Target sequence: MSTTALLEEQRRVKEIARQIFGNEQKTTRWFTTPKERFGGRSPQQMSETTEGLQQVEQLLIALQEGYF

Starting nanobody: QVQLVESGGGLVQPGGSLRLSCAASGSDFYVSTFGWYRQAPGKQRELVAHIRIGGGTNYADSVKGRFTISRDNAKNTVYLQMNSLKPEDTAVYYCNEKRLYDFDTDRLLRNGSDSWGQGTQVTVSS

Predicted structure:
């Protein structure tokens, strides 16, 4: 994936998170907070690769759909 | 610990409207779904409306087109707008929060903690 394509996907995934968390401050806090599920990396650090960004997106989608 | 406080119930004539509110305190660190349930005397508690984390909603068939669930994240408040009320809508209405995700510990709460309010009475009578 090109650098431009990765940046576009990062923006799309961040928008998913904004819709879930409801505001920019919570969204930024979530993206910058290290997570044990990511081996101590933050979602922002994970998003630096295509594979890591896909893992971040999968978590956000599960949050959107995972509860009835 | 989350506390849920319902308000907005009362006595209203058929065809009238009410807006229920559910104020949730202590929810800033959770990503949660919310629901409104109701219980009429001698009946089981039933789901009325449910709002998912992503904003998707689901309604009982008996209230579709008349009731609208919504959420105000800035106020940590969930609403139920009830229009075209009927006598069969008479019940105690309960707010429910189900915590799905702990924002700060990054934990999914699959069989998580449900919180219930104490209820608000809605009576629809001529």
């Amino acid at each position: 994936m090109s650098t431009t394509a990765l940046l576009e996907e990062q923006r799309r995934v961040k928008e998913i998170a904004r819709q879930i968390f409801g505001n920019e401050q919570k969204t930024t806090r979530w993206f910058t907070t290290p997570k044990e599920r990511f081996g101590g990396r933050s979602p922002q650090q994970m998003s630096e690769t295509t594979e890591g960004l896909q893992q971040v997106e999968q978590l956000l989608i599960a949050l959107q759909e995972g509860y009835f | 610990q989350v506390q849920l406080v319902e308000s907005g119930g009362g006595l209203v004539q058929p065809g009238g409207s009410l807006r229920l509110s559910c104020a949730a305190s202590g929810s800033d660190f959770y990503v949660s779904t919310f629901g409104w349930y109701r219980q009429a005397p001698g009946k089981q508690r039933e789901l009325v409306a449910h709002i998912r984390i992503g904003g998707g909603t689901n309604y009982a068939d008996s209230v579709k087109g008349r009731f609208t669930i919504s959420r105000d994240n800035a106020k940590n408040t969930v609403y139920l707008q009830m229009n075209s009320l009927k006598p069969e809508d008479t019940a105690v209405y309960y707010c429910n929060e189900k915590r799905l995700y702990d924002f700060d510990t990054d934990r999914l709460l699959r069989n998580g903690s449900d919180s219930w309010g104490q209820g608000t009475q809605v009576t629809v009578s001529s």

The target is an Alcaligenaceae protein containing an antitoxin Xre/MbcA/ParS-like toxin-binding domain. The site spans helices, which contribute I20, F21, K26, R29, W30 and the stretch around L63, and loops, which contribute K35, R37, Y67 and F68. Numbering is sequential along each chain, with no antibody scheme. Nothing here is measured: every structure and outcome is a prediction.

All mutations are in the nanobody, and each design is compared with the parent sequence, meaning the best so far. The starting nanobody has no reliably modelled binding position.

With V31I and T33I, the binder is predicted to perform like the parent sequence. Both add hydrophobic bulk to CDR1, but the placement stays uncertain, so there are no contacts to interpret.

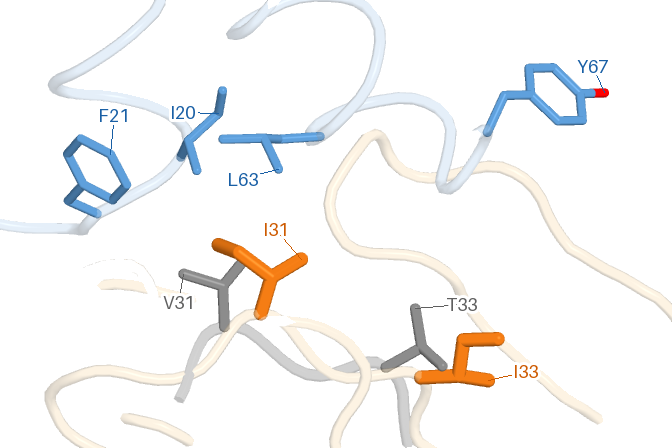
V31I and T33I near target I20, F21, L63 and Y67, with old side chains gray, new ones orange and target residues blue. In every panel, a dashed line is a polar contact in that particular model; the text follows the consensus of the predictions, so the two can differ.

Combining T33L in CDR1 with D106Y in CDR3 hurts predicted binding. Two small polar side chains become larger and more hydrophobic, but without a dependable model the cause is unclear.

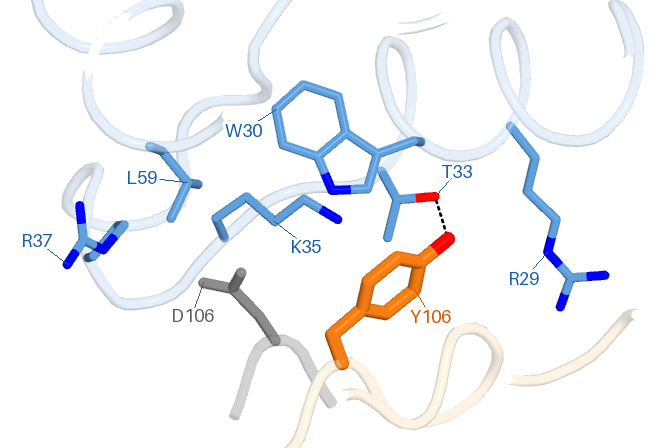
D106Y with target R29, W30, K35 and R37.

The predicted affinity of the G54S, D106L variant comes out behind. CDR2 loses a flexible glycine and CDR3 an acid, and docking remains unresolved. Both designs that remove D106 fare worse, hinting that its charge is useful, though neither tests it alone.

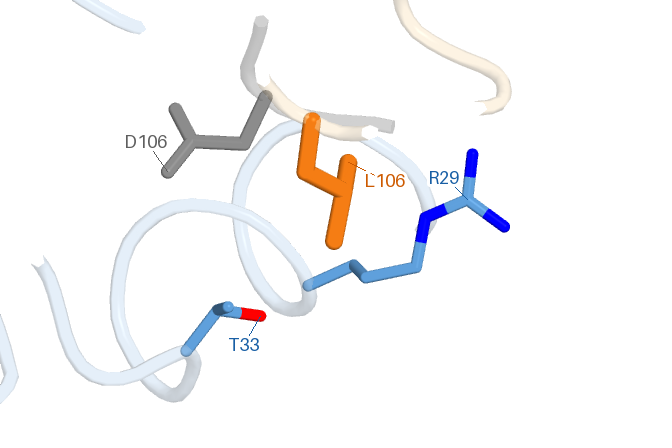
D106L with target R29 and T33, the old binder overlaid on the new pose.

R52K with G54R is computed to reduce affinity. CDR2 gains a positive charge and a long side chain where it had none, but no trustworthy complex shows which change matters.

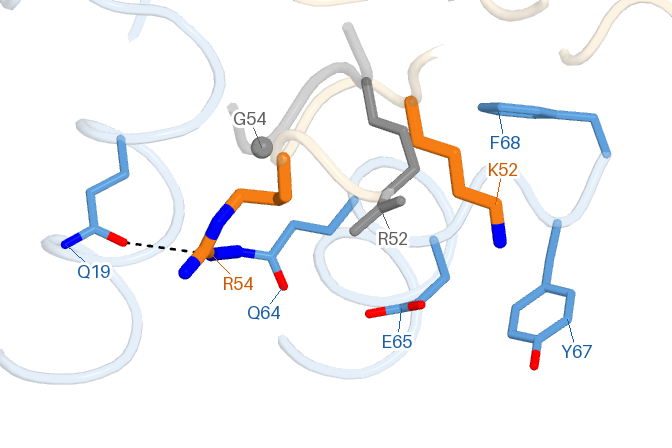
R52K and G54R with target Q64, E65, Y67 and F68.

With T33I and D104Y, the modelled grip neither tightens nor loosens. Trading a CDR3 acid for an aromatic ring, alongside a greasier CDR1, still leaves the nanobody unplaced.

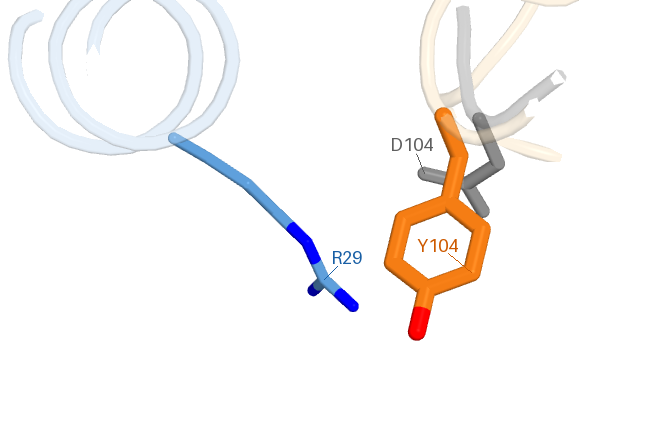
D104Y with target R29.

I53Y plus D114M is a neutral change in predicted binding. Contacts can now be read: Y53 in CDR2 rests against target I20, while M114 in CDR3 makes no lasting contact. That hydrophobic touch brings no net gain, and the parent sequence stays.

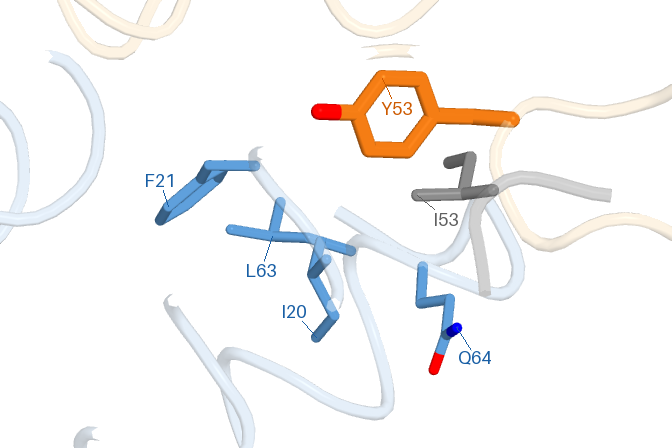
I53Y with target I20, F21, L63 and Q64.

Given T33I and I53T, the binder is expected to match the parent sequence. T53 also meets target I20, and I33 has no consistent partner. Large and small side chains at 53 can evidently both reach I20.

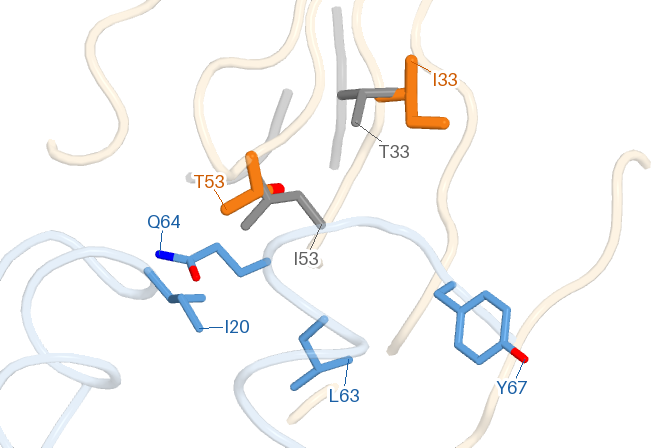
I53T and T33I with target I20, L63, Q64 and Y67.

Pairing I53V with L100I helps predicted binding greatly, and this becomes the parent sequence. In place of an uncertain complex, V53 nestles against target I20, L63 and Q64, and I100 in CDR3 lies against target F68. Compact, branched hydrophobic residues plausibly fit these surfaces well, but the credit belongs to the pair.

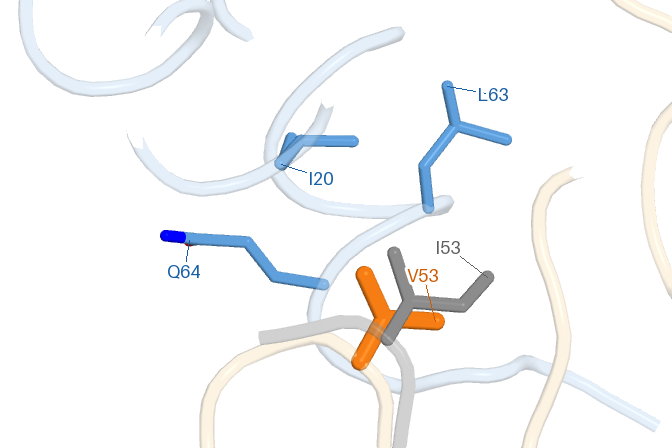
I53V with target I20, L63 and Q64.

The computed affinity of the Y30V, L108W variant comes out even, so it is not kept. In CDR3, L108 only grazes target L63, whereas W108 covers target A62, L63, Y67 and F68. Position 30 in CDR1 has no stable contact either way, so the contacts don't explain why the extra packing yields nothing.

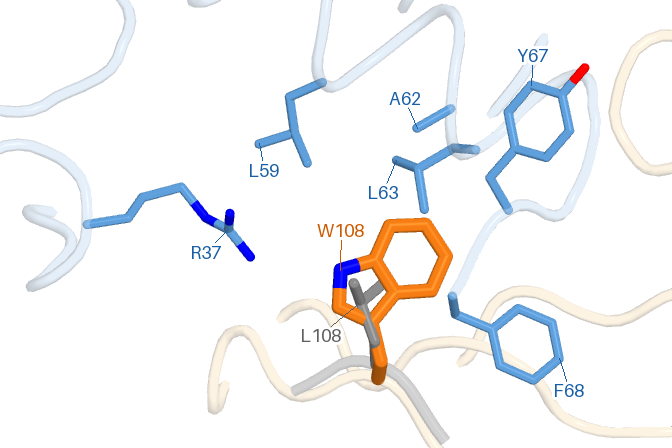
L108W with target A62, L63, Y67 and F68.

F103L with L108W is predicted to enhance affinity, and both are carried forward. W108 again spreads over target A62, L63, Y67 and F68. In CDR3, L103 keeps the phenylalanine's contacts with target F21 and W30 but drops K26, and binder R52 gains a salt bridge to target E65. Since W108 gives no gain alongside Y30V, either F103L contributes here or Y30V cancels a benefit there.

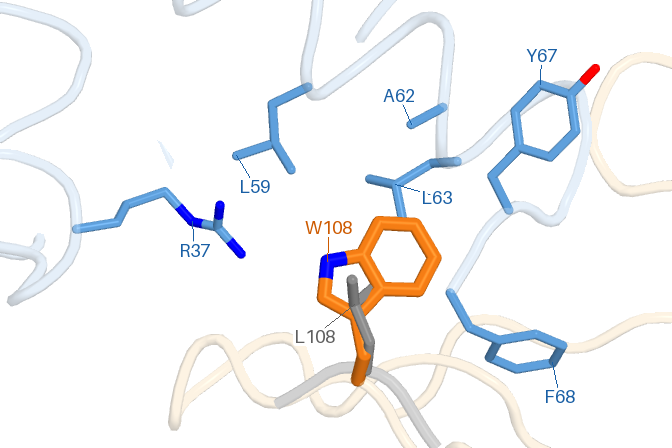
L108W with target L59, A62, L63, Y67 and F68.

With V31T and G54F, the modelled grip loosens sharply and the placement becomes unreliable. In the parent sequence, V31 sits against target I20 and F21, and G54 forms a backbone-to-backbone hydrogen bond with target Q64. Threonine brings a hydroxyl to a hydrophobic patch, and phenylalanine may crowd the close backbone approach; either could be responsible.

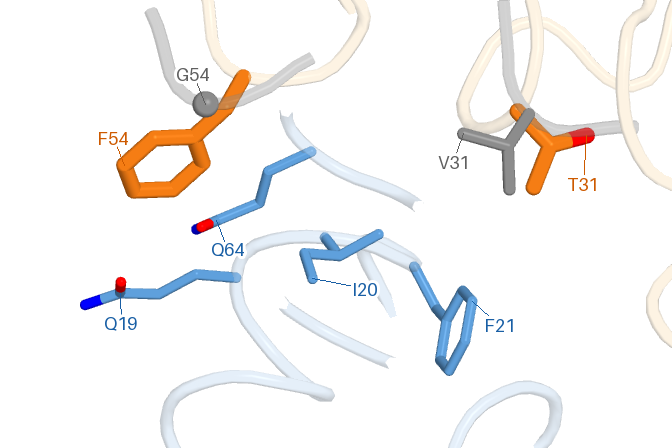
G54F and V31T with target Q19, I20, F21 and Q64.

V53P with R99D is a large predicted setback, leaving no credible complex. Proline replaces the valine that contacts target I20, L63 and Q64. R99 has no persistent target contact, but reversing its charge could disturb how CDR3 folds. This design cannot separate the two effects.

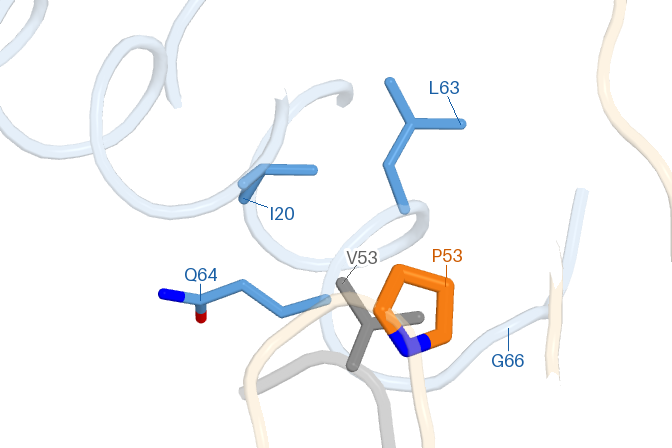
V53P with target I20, L63, Q64 and G66.

Carrying R52N and L109G, the binder is predicted to fall far below the parent sequence. The short, neutral N52 only brushes target Q64 and E65, forfeiting the salt bridge, while G109 loses a faint touch on target F68. Binder D106 also stops packing against target R37, and W108 against target Y67. The lost charge pair is a likely cause, though glycine may also slacken CDR3.

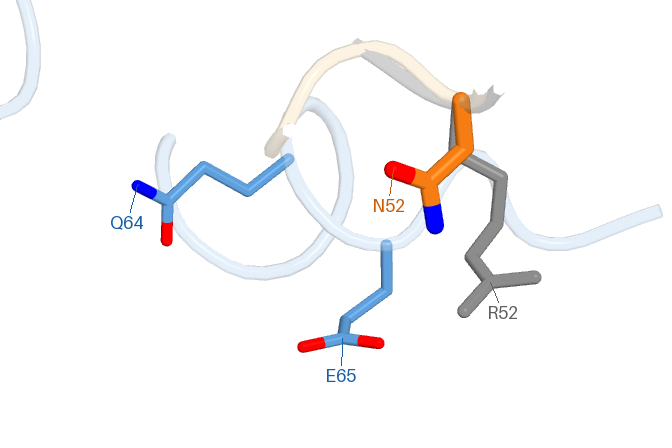
R52N with target Q64 and E65.

V31Y together with R110K hurts computed binding badly, and no dependable pose survives. Tyrosine may be too large for valine's place on target I20 and F21. In CDR3, lysine keeps the charge of R110 but lacks the flat guanidinium group of that residue, which lies against target F68.

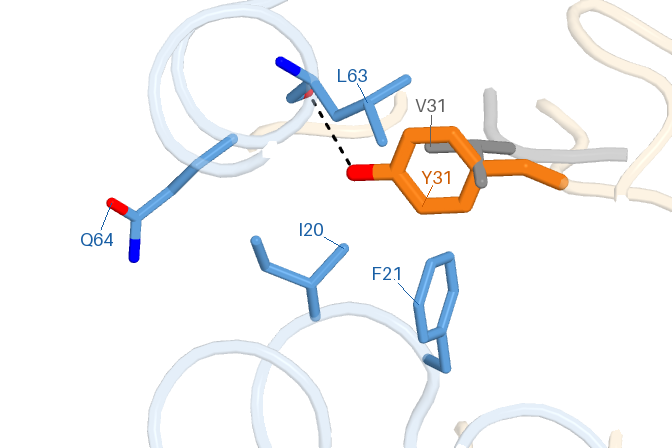
V31Y with target I20, F21, L63 and Q64.

The predicted affinity of the D28E, D106E variant comes out far behind, with docking again uncertain. In the parent sequence, D28 in CDR1 makes a backbone hydrogen bond to target K26, and D106 lies against target K35 and R37, forming a salt bridge with R37. Both mutations preserve charge and add one methylene, suggesting that length matters at one or both positions.

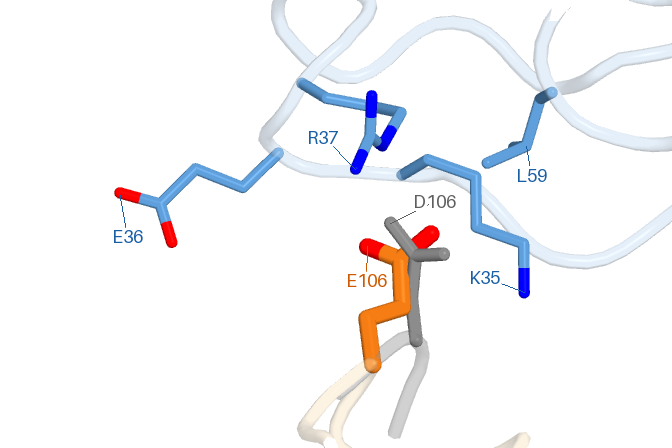
D106E with target K35, E36 and R37.

W108L with R110G is expected to reduce affinity. Of the tryptophan's four target partners, A62, L63, Y67 and F68, leucine keeps only F68, and G110 gives up the arginine's contact with that same ring. Thinner coverage of this hydrophobic patch probably explains the loss.

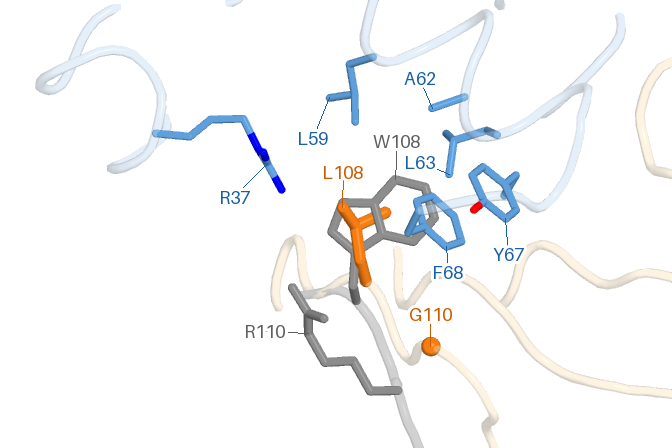
W108L and R110G with target A62, L63, Y67 and F68.

With I100L and Y101I, the modelled grip weakens greatly. L100 loses target F68, and I101 still touches target L63 but cannot make the tyrosine's hydrogen bond to target W30. The nanobody shifts, losing its D28 bond to target K26, V31 packing on target I20 and R52 bridge to target E65. New links from binder Y30 to target K26, and from D106 to target W30 and K35, don't compensate. The original pair may hold CDR3 in register.

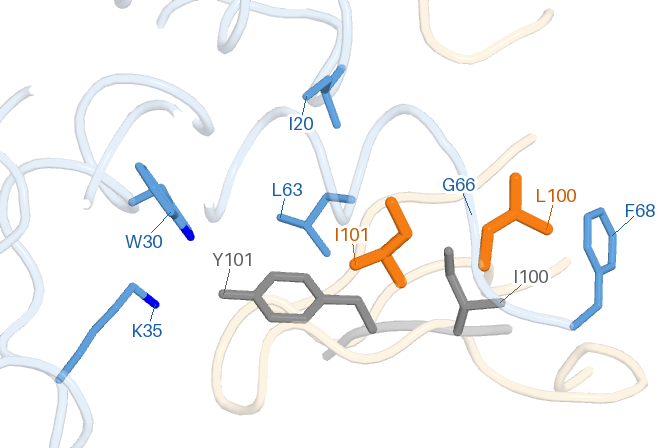
Y101I and I100L with target W30, L63, G66 and F68.

T33I with V53P is a predicted improvement, and both are kept. P53 retains target L63 and Q64 but lets go of I20, while position 33 has no regular target contact before or after. The contacts don't explain the gain, though proline may stiffen CDR2 in a useful shape. Its success here points to R99D as the likelier culprit in the earlier pairing, unless I33 is what makes proline acceptable.

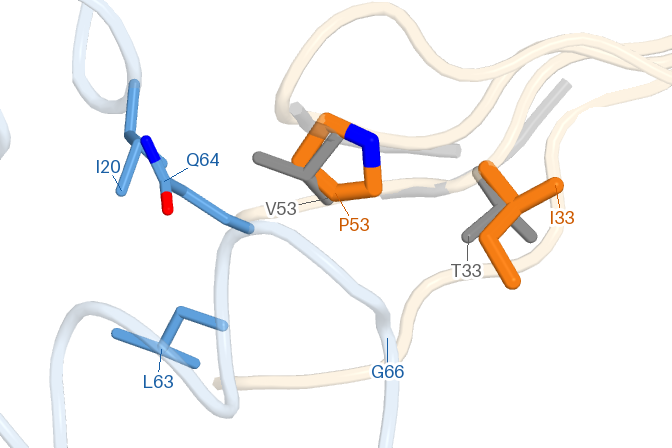
V53P and T33I with target I20, L63, Q64 and G66.

The best design overall carries T33I, I53P, L100I, F103L and L108W. It is predicted to bind far better than the start, with a confidently modelled interface.

Final sequence: QVQLVESGGGLVQPGGSLRLSCAASGSDFYVSIFGWYRQAPGKQRELVAHIRPGGGTNYADSVKGRFTISRDNAKNTVYLQMNSLKPEDTAVYYCNEKRIYDLDTDRWLRNGSDSWGQGTQVTVSS

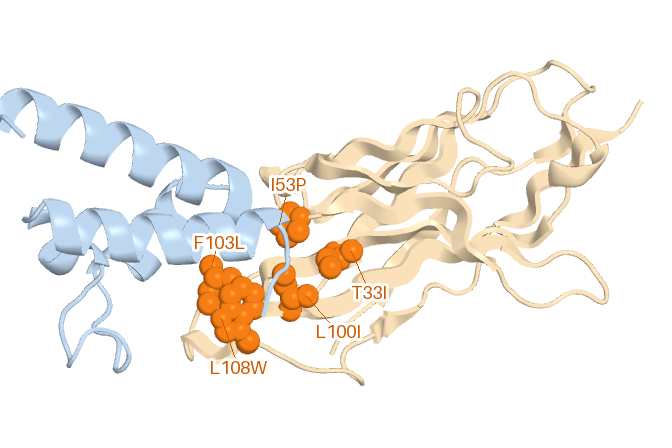
The final complex, with the target pale blue, the binder pale orange and side chains that differ from the start as orange spheres.

For this target, the predictions favor a hydrophobic center with side chains of well-matched size. That means valine at binder 31 against target I20 and F21, leucine at 103 against target F21 and W30, and tryptophan at 108 across target L59, A62, L63, Y67 and F68. Position 53 suits a compact residue, valine or proline with I33, against target L63 and Q64. Binder I100 ends up against target G66, and Y101 both contacts target L63 and hydrogen-bonds to target W30.

Around that center, the models favor complementary charges: binder R52 with target E65, D104 with target R29, and D106 with target R37. Hydrogen bonds involving backbone join binder D28 to target K26, G54 to target Q64, and framework N73 to target Q19, while binder F29 rests on target R29.

The predictions argue against polar or aromatic replacements at binder 31, any of the tested side chains at 54, losing the arginine at 52 or 110, reversing the charge at 99, lengthening the acids at 28 and 106, and changing I100 and Y101 together. Every mutation is tested with a partner, so each warning about a single position is an inference.